An antibody Fv against a Fusarium RanBP2-type domain

The starting design is an antibody Fv modelled against a RanBP2-type domain-containing protein from Fusarium, of which the sequence here may be just one domain. All structures and binding effects below are predicted by computation, not measured.

Target: MAEKKPAPTIKVRDNLLYWKCNQTLQDNSTCGSFNEIKFNQCKDCKSRRGVGDDGTDAYGTKIAKLVSVNNTKGEELWQYNTEE

Starting design: VH: QVQLVQSGAEVKKPGASVKVSCKASGYTFLSSTISWVRQAPGQGIEWMGWIKPYKGNTNYAQKVQGRVTMTTDRSTSTAYMDLRSLRSDDTAVYYCAREGYRKRGGITIFTVFDVWGQGTTVTVSS VL: DVVMTQSPLSLPVTLGQPASISCRSSQSLLLINGTNYLNWFQQRPGQSPRRLIYKASNRSSGVPDRFSGSGSGTDFTLKISRVEAEDVGFYYCMQDYTVSYTFGGGTKVEIK

This is the structural model for those sequences.
């Protein structure tokens, strides 16, 4: 049985250190670049991080997914794979 | 042939503005980011910012934030850098340079500044 | 901003001899996927810069194999195995690890 995922949250956990950009590029390929969590623009493709981008730990392991962005408030909701 | 061709030299007085153009040819303009850098006489290279032509988003160096505006015109494949409130220490050669990506063996490789414009001399004197 | 420090500032060299230029960053440029976000540029007298090396060690197309880049993290080196007269000019490192790029101060290479 898959474990129950926690509710989406604005909390950035201590082990959410990077994000992986899943932006579709002009040739329909995926960016795939890693960026430190404190930066909300991809250093390679320059896209702002958005819904569907992955949150990762220090090793690049996916631990969360960005599921909602409120640009007016600057708030981002992360869906973590597991409870803390 | 990939090419970036810049507008001609400018002489300005302090307090004026300058707008430098950078016309791209030989590649898909919307797929590449354009950076602007400058080099004062006898000095090193200073990055000023980049613009992504597709959506027009920008990032400016802190030192010029508030005085610079970067824009593009997709119909002419041209990037622009507008620097306002000029001072004598803005005297420099201004360059545009492109950034892009390509696939090699299924891997996306992002490259910075693989092509440079010829430079535009801007002189600010009283 | 990431501070990039080059040494030496001036490098007089003898034709046919090796040359080495150092670049140090104020933070690591090594990303978790093993990529170092460090580039080297050459500017010959009166010319626009051109890229020699990207991702610390990859030569750009058309760059002679006497140029090589090495290093990781915070310490990087550009080497010219046998300096030729056409290698005169300025050399700059640049980081693209952050979205706000920074260059080193430059190294002048000249024939003594």
């Amino acid at each position: 049985m898959a474990e129950k995922k926690p509710a989406p949250t604005i909390k950035v956990r201590d082990n959410l250190l990077y994000w992986k950009c899943n932006q579709t590029l002009q040739d329909n390929s995926t960016c795939g670049s890693f960026n430190e969590i404190k930066f909300n623009q991809c250093k390679d493709c320059k896209s702002r991080r958005g819904v569907g981008d992955d949150g990762t730990d220090a090793y690049g392991t996916k631990i969360a997914k960005l599921v909602s962005v409120n640009n007016t408030k600057g708030e981002e909701l992360w869906q973590y794979n597991t409870e803390e | 042939q990939v090419q970036l061709v810049q507008s001609g030299a400018e002489v300005k007085k302090p307090g004026a503005s300058v707008k430098v153009s950078c016309k791209a040819s030989g590649y898909t303009f919307l797929s590449s980011t354009i950076s602007w850098v400058r080099q004062a006489p006898g000095q090193g290279i200073e990055w000023m910012g980049w613009i992504k032509p597709y959506k027009g988003n920008t990032n400016y160096a802190q030192k010029v934030q508030g005085r610079v505006t970067m824009t593009t015109d997709r119909s002419t494949s041209t990037a622009y850098m507008d620097l306002r409130s000029l001072r004598s220490d803005d005297t420099a050669v201004y360059y545009c340079a492109r950034e892009g990506y390509r696939k090699r063996g299924g891997i996306t490789i992002f490259t910075v500044f693989d092509v440079w414009g010829q430079g535009t001399t801007v002189t600010v004197s009283s | 901003d990431v501070v990039m420090t080059q040494s030496p500032l001036s490098l007089p060299v003898t034709l046919g001899q090796p040359a080495s230029i150092s670049c140090r960053s104020s933070q690591s440029l090594l990303l978790i996927n093993g990529t170092n976000y460090l580039n080297w540029f050459q500017q010959r007298p009166g010319q626009s810069p051109r890229r020699l090396i990207y991702k610390a060690s990859n030569r750009s197309s058309g760059v002679p194999d006497r140029f090589s880049g090495s290093g990781s993290g915070t310490d990087f080196t550009l080497k010219i195995s046998r300096v030729e007269a056409e290698d005169v000019g300025f050399y700059y490192c640049m980081q693209d690890y952050t979205v706000s790029y920074t260059f080193g101060g430059g190294t002048k290479v000249e024939i003594k």

Binder residues carry HC or LC for the heavy or light chain, and are numbered sequentially along each chain rather than by an antibody scheme. Residues without a chain label belong to the target.

The Fv sits mainly on target loops. K46 lies against HC T33 and HC W50, forms a salt bridge with HC E99 and hydrogen bonds to LC Y101. From CDR-H3, HC F110 covers L25, C31, D44 and C45, while HC Y101 runs along L25 to D27. In the light chain, LC Y37 hydrogen bonds to D44, and LC L31 and LC I32 rest on the strand residues Y18 and F34. Each mutant is built from the best design so far, the incumbent, and compared with it.

HC K52N is expected to help binding. The lysine in CDR-H2 hydrogen bonds to S47 and the backbone of C45. Asparagine gives up S47, but bonds to the backbone of both C45 and K46 and lies against K46. A short, neutral amide probably suits this stretch of main chain, and it removes a positive charge from beside the target's lysine. This mutant becomes the incumbent.

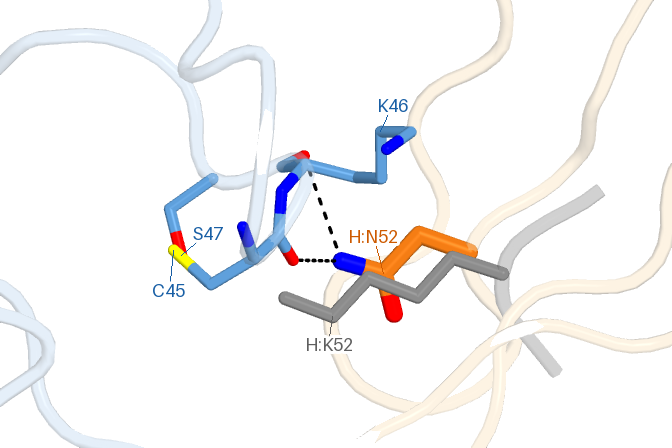
HC K52N beside target C45, K46 and S47, with the old side chain gray, the new one orange and the target's residues blue. Dashes in these pictures mark polar contacts in a single prediction; the text goes by what most predictions agree on, which may be fewer bonds.

HC W50R + LC I32V is expected to hurt badly. In the incumbent the tryptophan lies against Q41 and K46, and the isoleucine against Y18 and F34. The mutant cannot be placed reliably on the target, so there are no new contacts to read. Arginine next to K46 could be repulsive, and valine offers the aromatic rings less surface, but the two effects cannot be separated.

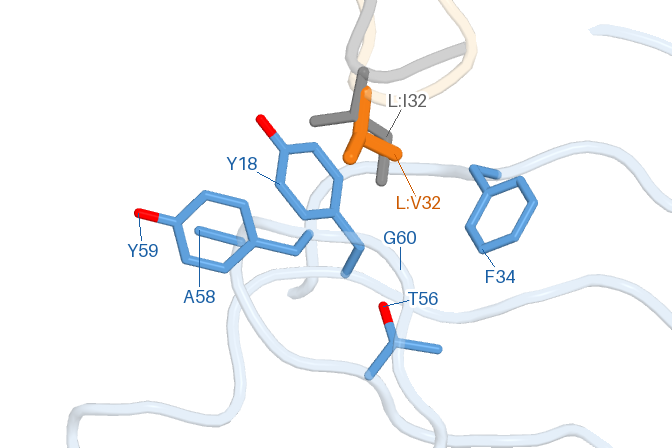
LC I32V with target Y18, F34 and A58 to G60.

With LC V99H, no real change is expected. The valine in CDR-L3 touches F39, Q41 and K43. Histidine keeps F39 and Q41 and adds a hydrogen bond to the Q41 backbone, but lets go of K43, while HC N57 loses its own bond to Q41. It looks like an even trade, and the valine stays.

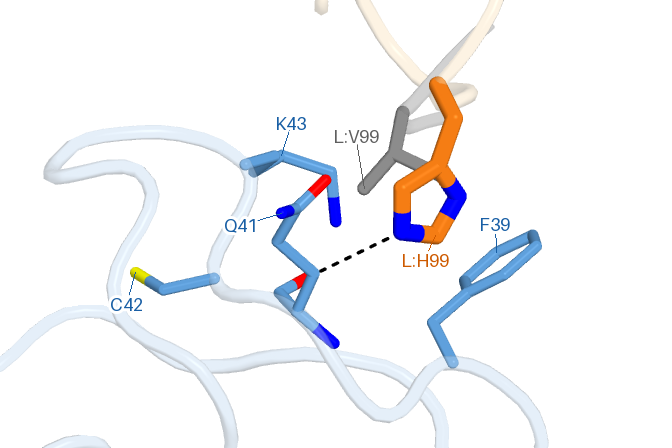
LC V99H near target F39, Q41, C42 and K43.

HC F110K is expected to hurt. The phenyl ring spans L25, C31, D44 and C45, whereas lysine reaches only D44 and forms no salt bridge with it. HC Y101 also loses its hydrogen bonds to the backbone of Q26 and D27. Despite the nearby aspartate, this patch seems to want a broad nonpolar face, which may also steady the rest of CDR-H3.

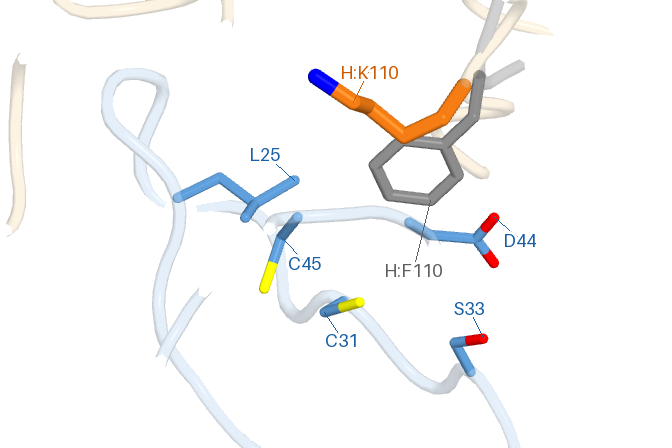
HC F110K among target L25, C31, S33, D44 and C45.

The mutation LC I32P is expected to help. Proline keeps the isoleucine's contacts with Y18 and F34 and adds G60. On either side of it, LC L31 gains K43 and LC N33 gains F34, although the heavy chain sheds some contact with C45 and Q41. Proline sits well against aromatic rings and restricts the backbone, so it may hold CDR-L1 in a suitable shape. It is carried forward.

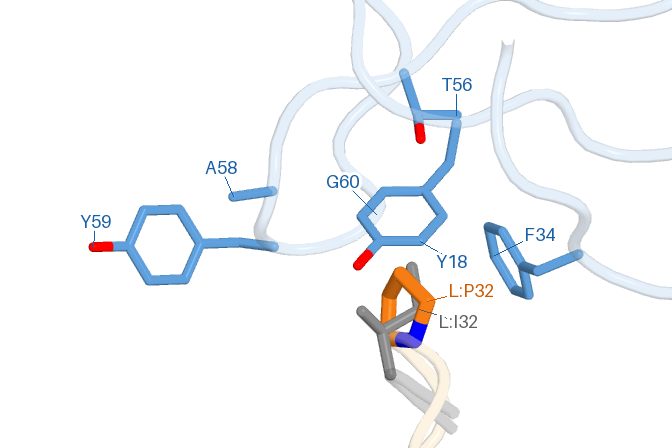
LC I32P against target Y18, F34 and A58 to G60.

For LC Y37W + LC Y101K, the expectation is that binding is severely hurt. The original tyrosines hydrogen bond to D44 and K46 respectively, and the mutant has no dependable binding mode. Tryptophan is bulkier and lacks the hydroxyl, while lysine brings a like charge toward K46. Either could be responsible, and both are dropped.

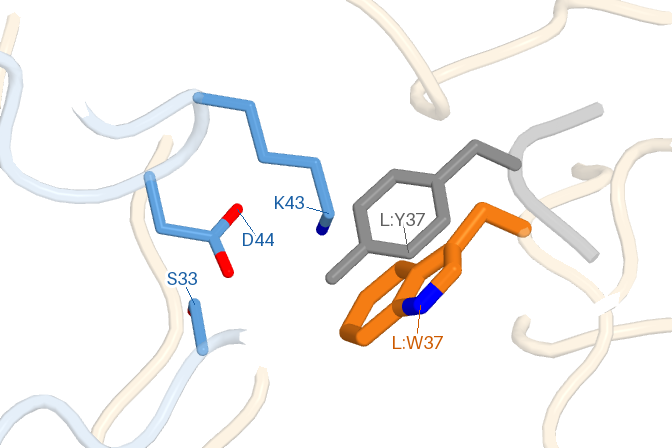
LC Y37W next to target S33, K43 and D44.

HC K55Y is expected to make little difference. The lysine hydrogen bonds to S47 and the backbone of T24. Tyrosine instead bonds to Q23 and lays its ring along K46 and S47, while elsewhere HC K103 loses its bond to S29. The position apparently accepts quite different chemistry, but the incumbent stands.

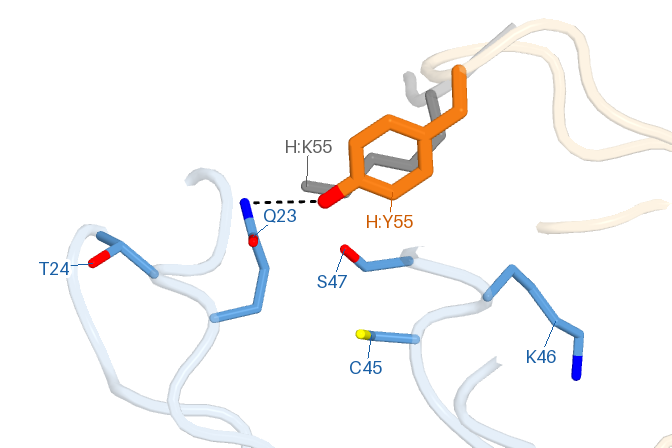
HC K55Y with target Q23, T24, C45, K46 and S47.

The expected effect of HC Y54F + LC T98G is roughly neutral. Phenylalanine keeps the tyrosine's contact with Q26 and adds L25. Glycine only grazes F39, which the threonine lay against, and nearby light-chain contacts with K43 and D44 thin out. Neither hydroxyl appears essential, though a gain on one chain could mask a loss on the other. Neither mutation is kept.

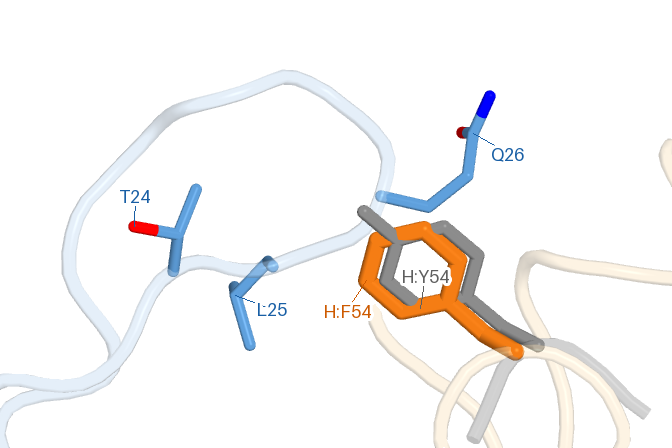
HC Y54F alongside target T24, L25 and Q26.

LC P32S + LC Y37F is expected to hurt a great deal. The proline's contacts with Y18, F34 and G60 and the tyrosine's with K43 and D44 give way to a complex too uncertain to interpret. Serine is small and polar for an aromatic patch, and phenylalanine cannot hydrogen bond to D44. Both replacements of LC Y37 so far remove its hydroxyl, which is suggestive, but each comes with another mutation.

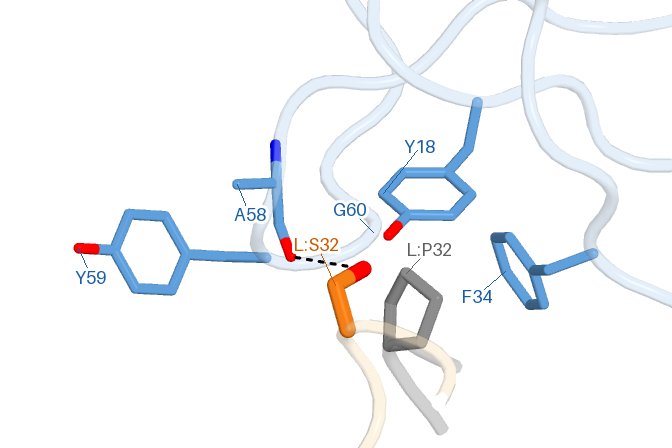
LC P32S facing target Y18, F34 and A58 to G60.

HC F110L + LC Q27Y should hurt, according to the prediction. Leucine loses the ring's hold on L25 and C31 and only brushes D44, and HC Y101 again loses its bond to the D27 backbone. The new tyrosine hydrogen bonds to E36 and K38, where glutamine hardly reached E36. The resemblance to HC F110K points to the missing ring as the likelier cause, and hints that hydrophobicity alone is not enough there.

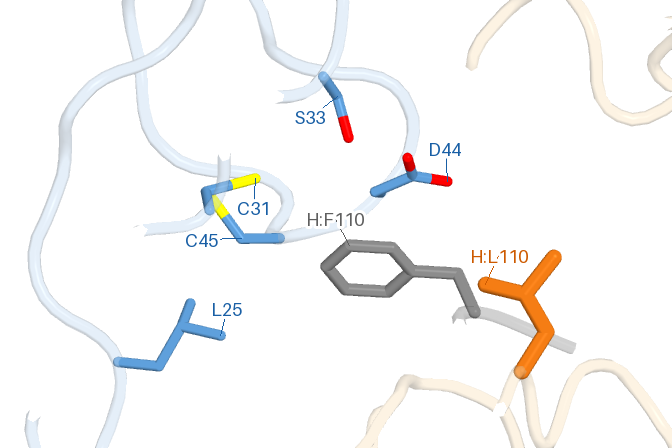
HC F110L with target L25, C31, S33, D44 and C45.

LC P32Y is expected to hurt sharply. Tyrosine keeps Y18, F34 and G60 and even adds Y59, so the local contacts do not explain the result. The losses are in the heavy chain, where HC F110 leaves L25, HC K55 loses its bond to S47 and HC Y101 its bond to the D27 backbone. Perhaps the large ring shifts the whole Fv on the target.

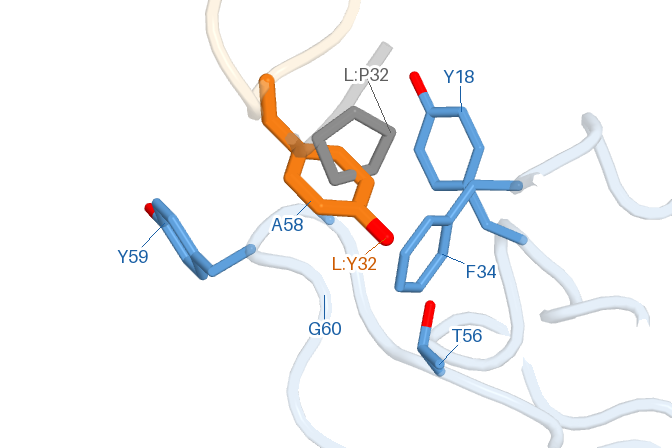
LC P32Y near target Y18, F34 and A58 to G60.

Together, HC K55L + HC G100S are expected to help. Leucine trades the lysine's hydrogen bonds for nonpolar contact with K46 and S47. Neither glycine nor serine at HC 100 touches the target consistently, yet CDR-H3 adjusts: HC T108 bonds to the T30 backbone and HC F110 regains C45, while HC Y101 and HC K103 lose bonds to the D27 backbone and S29. Tyrosine at HC 55 also lay along K46 and S47 without benefit, so that contact alone is an unlikely explanation. Serine might shape the loop, but neither mutation is tested alone. Both enter the incumbent.

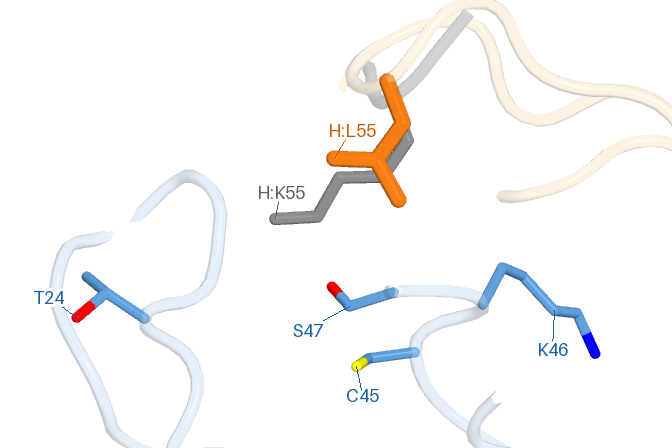
HC K55L beside target T24, C45, K46 and S47.

HC N57S + LC P32A is expected to hurt heavily. Serine preserves the asparagine's hydrogen bond to the K46 backbone, although HC L55 slips off K46. Alanine retains only Y18, where proline now covers Y18, F34, Y59 and G60, and LC L31 loses K43. The shrunken aromatic contact is the more obvious suspect, though the serine may contribute.

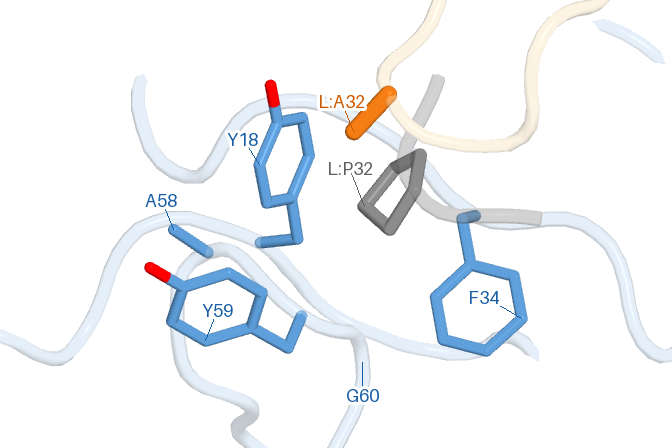
LC P32A with target Y18, F34 and A58 to G60.

The reversion LC P32I is expected to leave binding about where it is. Isoleucine holds Y18 and F34 but not Y59 or G60, and neighboring CDR-L1 residues lose some contact too. Proline's earlier advantage does not show in this background, which suggests that a medium-sized nonpolar side chain covering both rings matters more than rigidity. The proline remains.

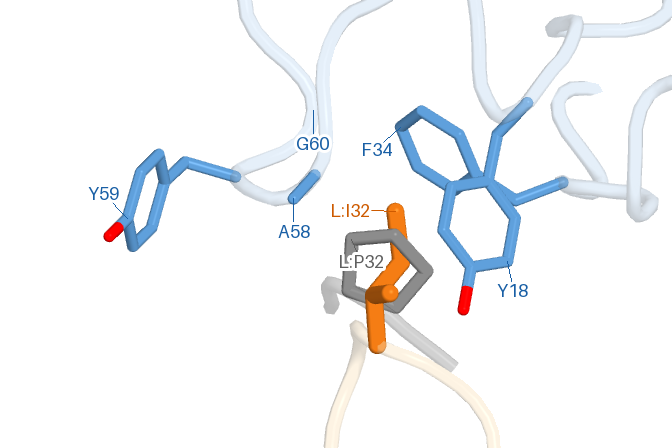
LC P32I against target Y18, F34 and A58 to G60.

No appreciable effect is expected from HC K103T + HC I107E. Threonine keeps the lysine's contact with S29 and adds a hydrogen bond to it, while neither isoleucine nor glutamate at HC 107 engages the target steadily. This part of CDR-H3 seems indifferent to the shift in charge, and the incumbent is unchanged.

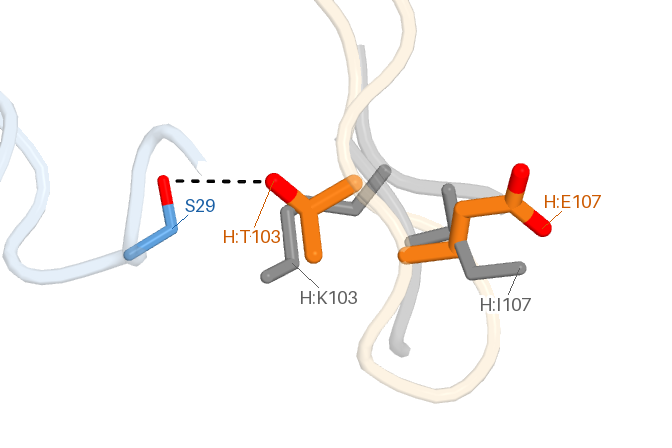
HC K103T + HC I107E with target S29.

The best design overall is therefore HC K52N + HC K55L + HC G100S + LC I32P. It is predicted to bind far better than the start, with a confidently modelled interface.

Final design: VH: QVQLVQSGAEVKKPGASVKVSCKASGYTFLSSTISWVRQAPGQGIEWMGWINPYLGNTNYAQKVQGRVTMTTDRSTSTAYMDLRSLRSDDTAVYYCARESYRKRGGITIFTVFDVWGQGTTVTVSS VL: DVVMTQSPLSLPVTLGQPASISCRSSQSLLLPNGTNYLNWFQQRPGQSPRRLIYKASNRSSGVPDRFSGSGSGTDFTLKISRVEAEDVGFYYCMQDYTVSYTFGGGTKVEIK

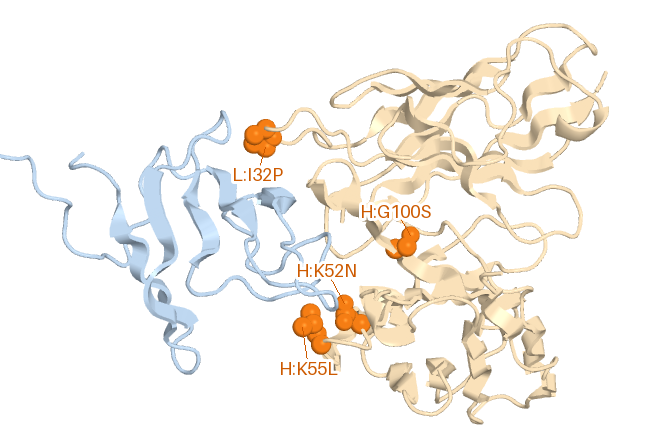
The whole final complex, with the target pale blue, the binder pale orange and the side chains that differ from the start as orange spheres.

The predictions favor a binder that surrounds K46, with HC E99 meeting its charge, LC Y101 supplying a hydrogen bond, and HC T33 and HC W50 flanking it. The adjacent backbone suits short, neutral polar side chains, as at HC N52 and HC N57. The patch around L25 and C31 favors a phenyl ring at HC 110, and Y18 and F34 favor proline or isoleucine at LC 32. Tyrosine at LC 37 is worth keeping for D44, although the evidence for it, as for HC W50 and LC Y101, comes from paired mutations.

There is more freedom at HC 54, 55, 103 and 107 and at LC 98 and 99, where extra hydrogen bonds bring no predicted gain. The predictions argue against lysine at HC 110 and tyrosine at LC 32 and, less directly, against leucine at HC 110, very small residues at LC 32 and added positive charge around K46.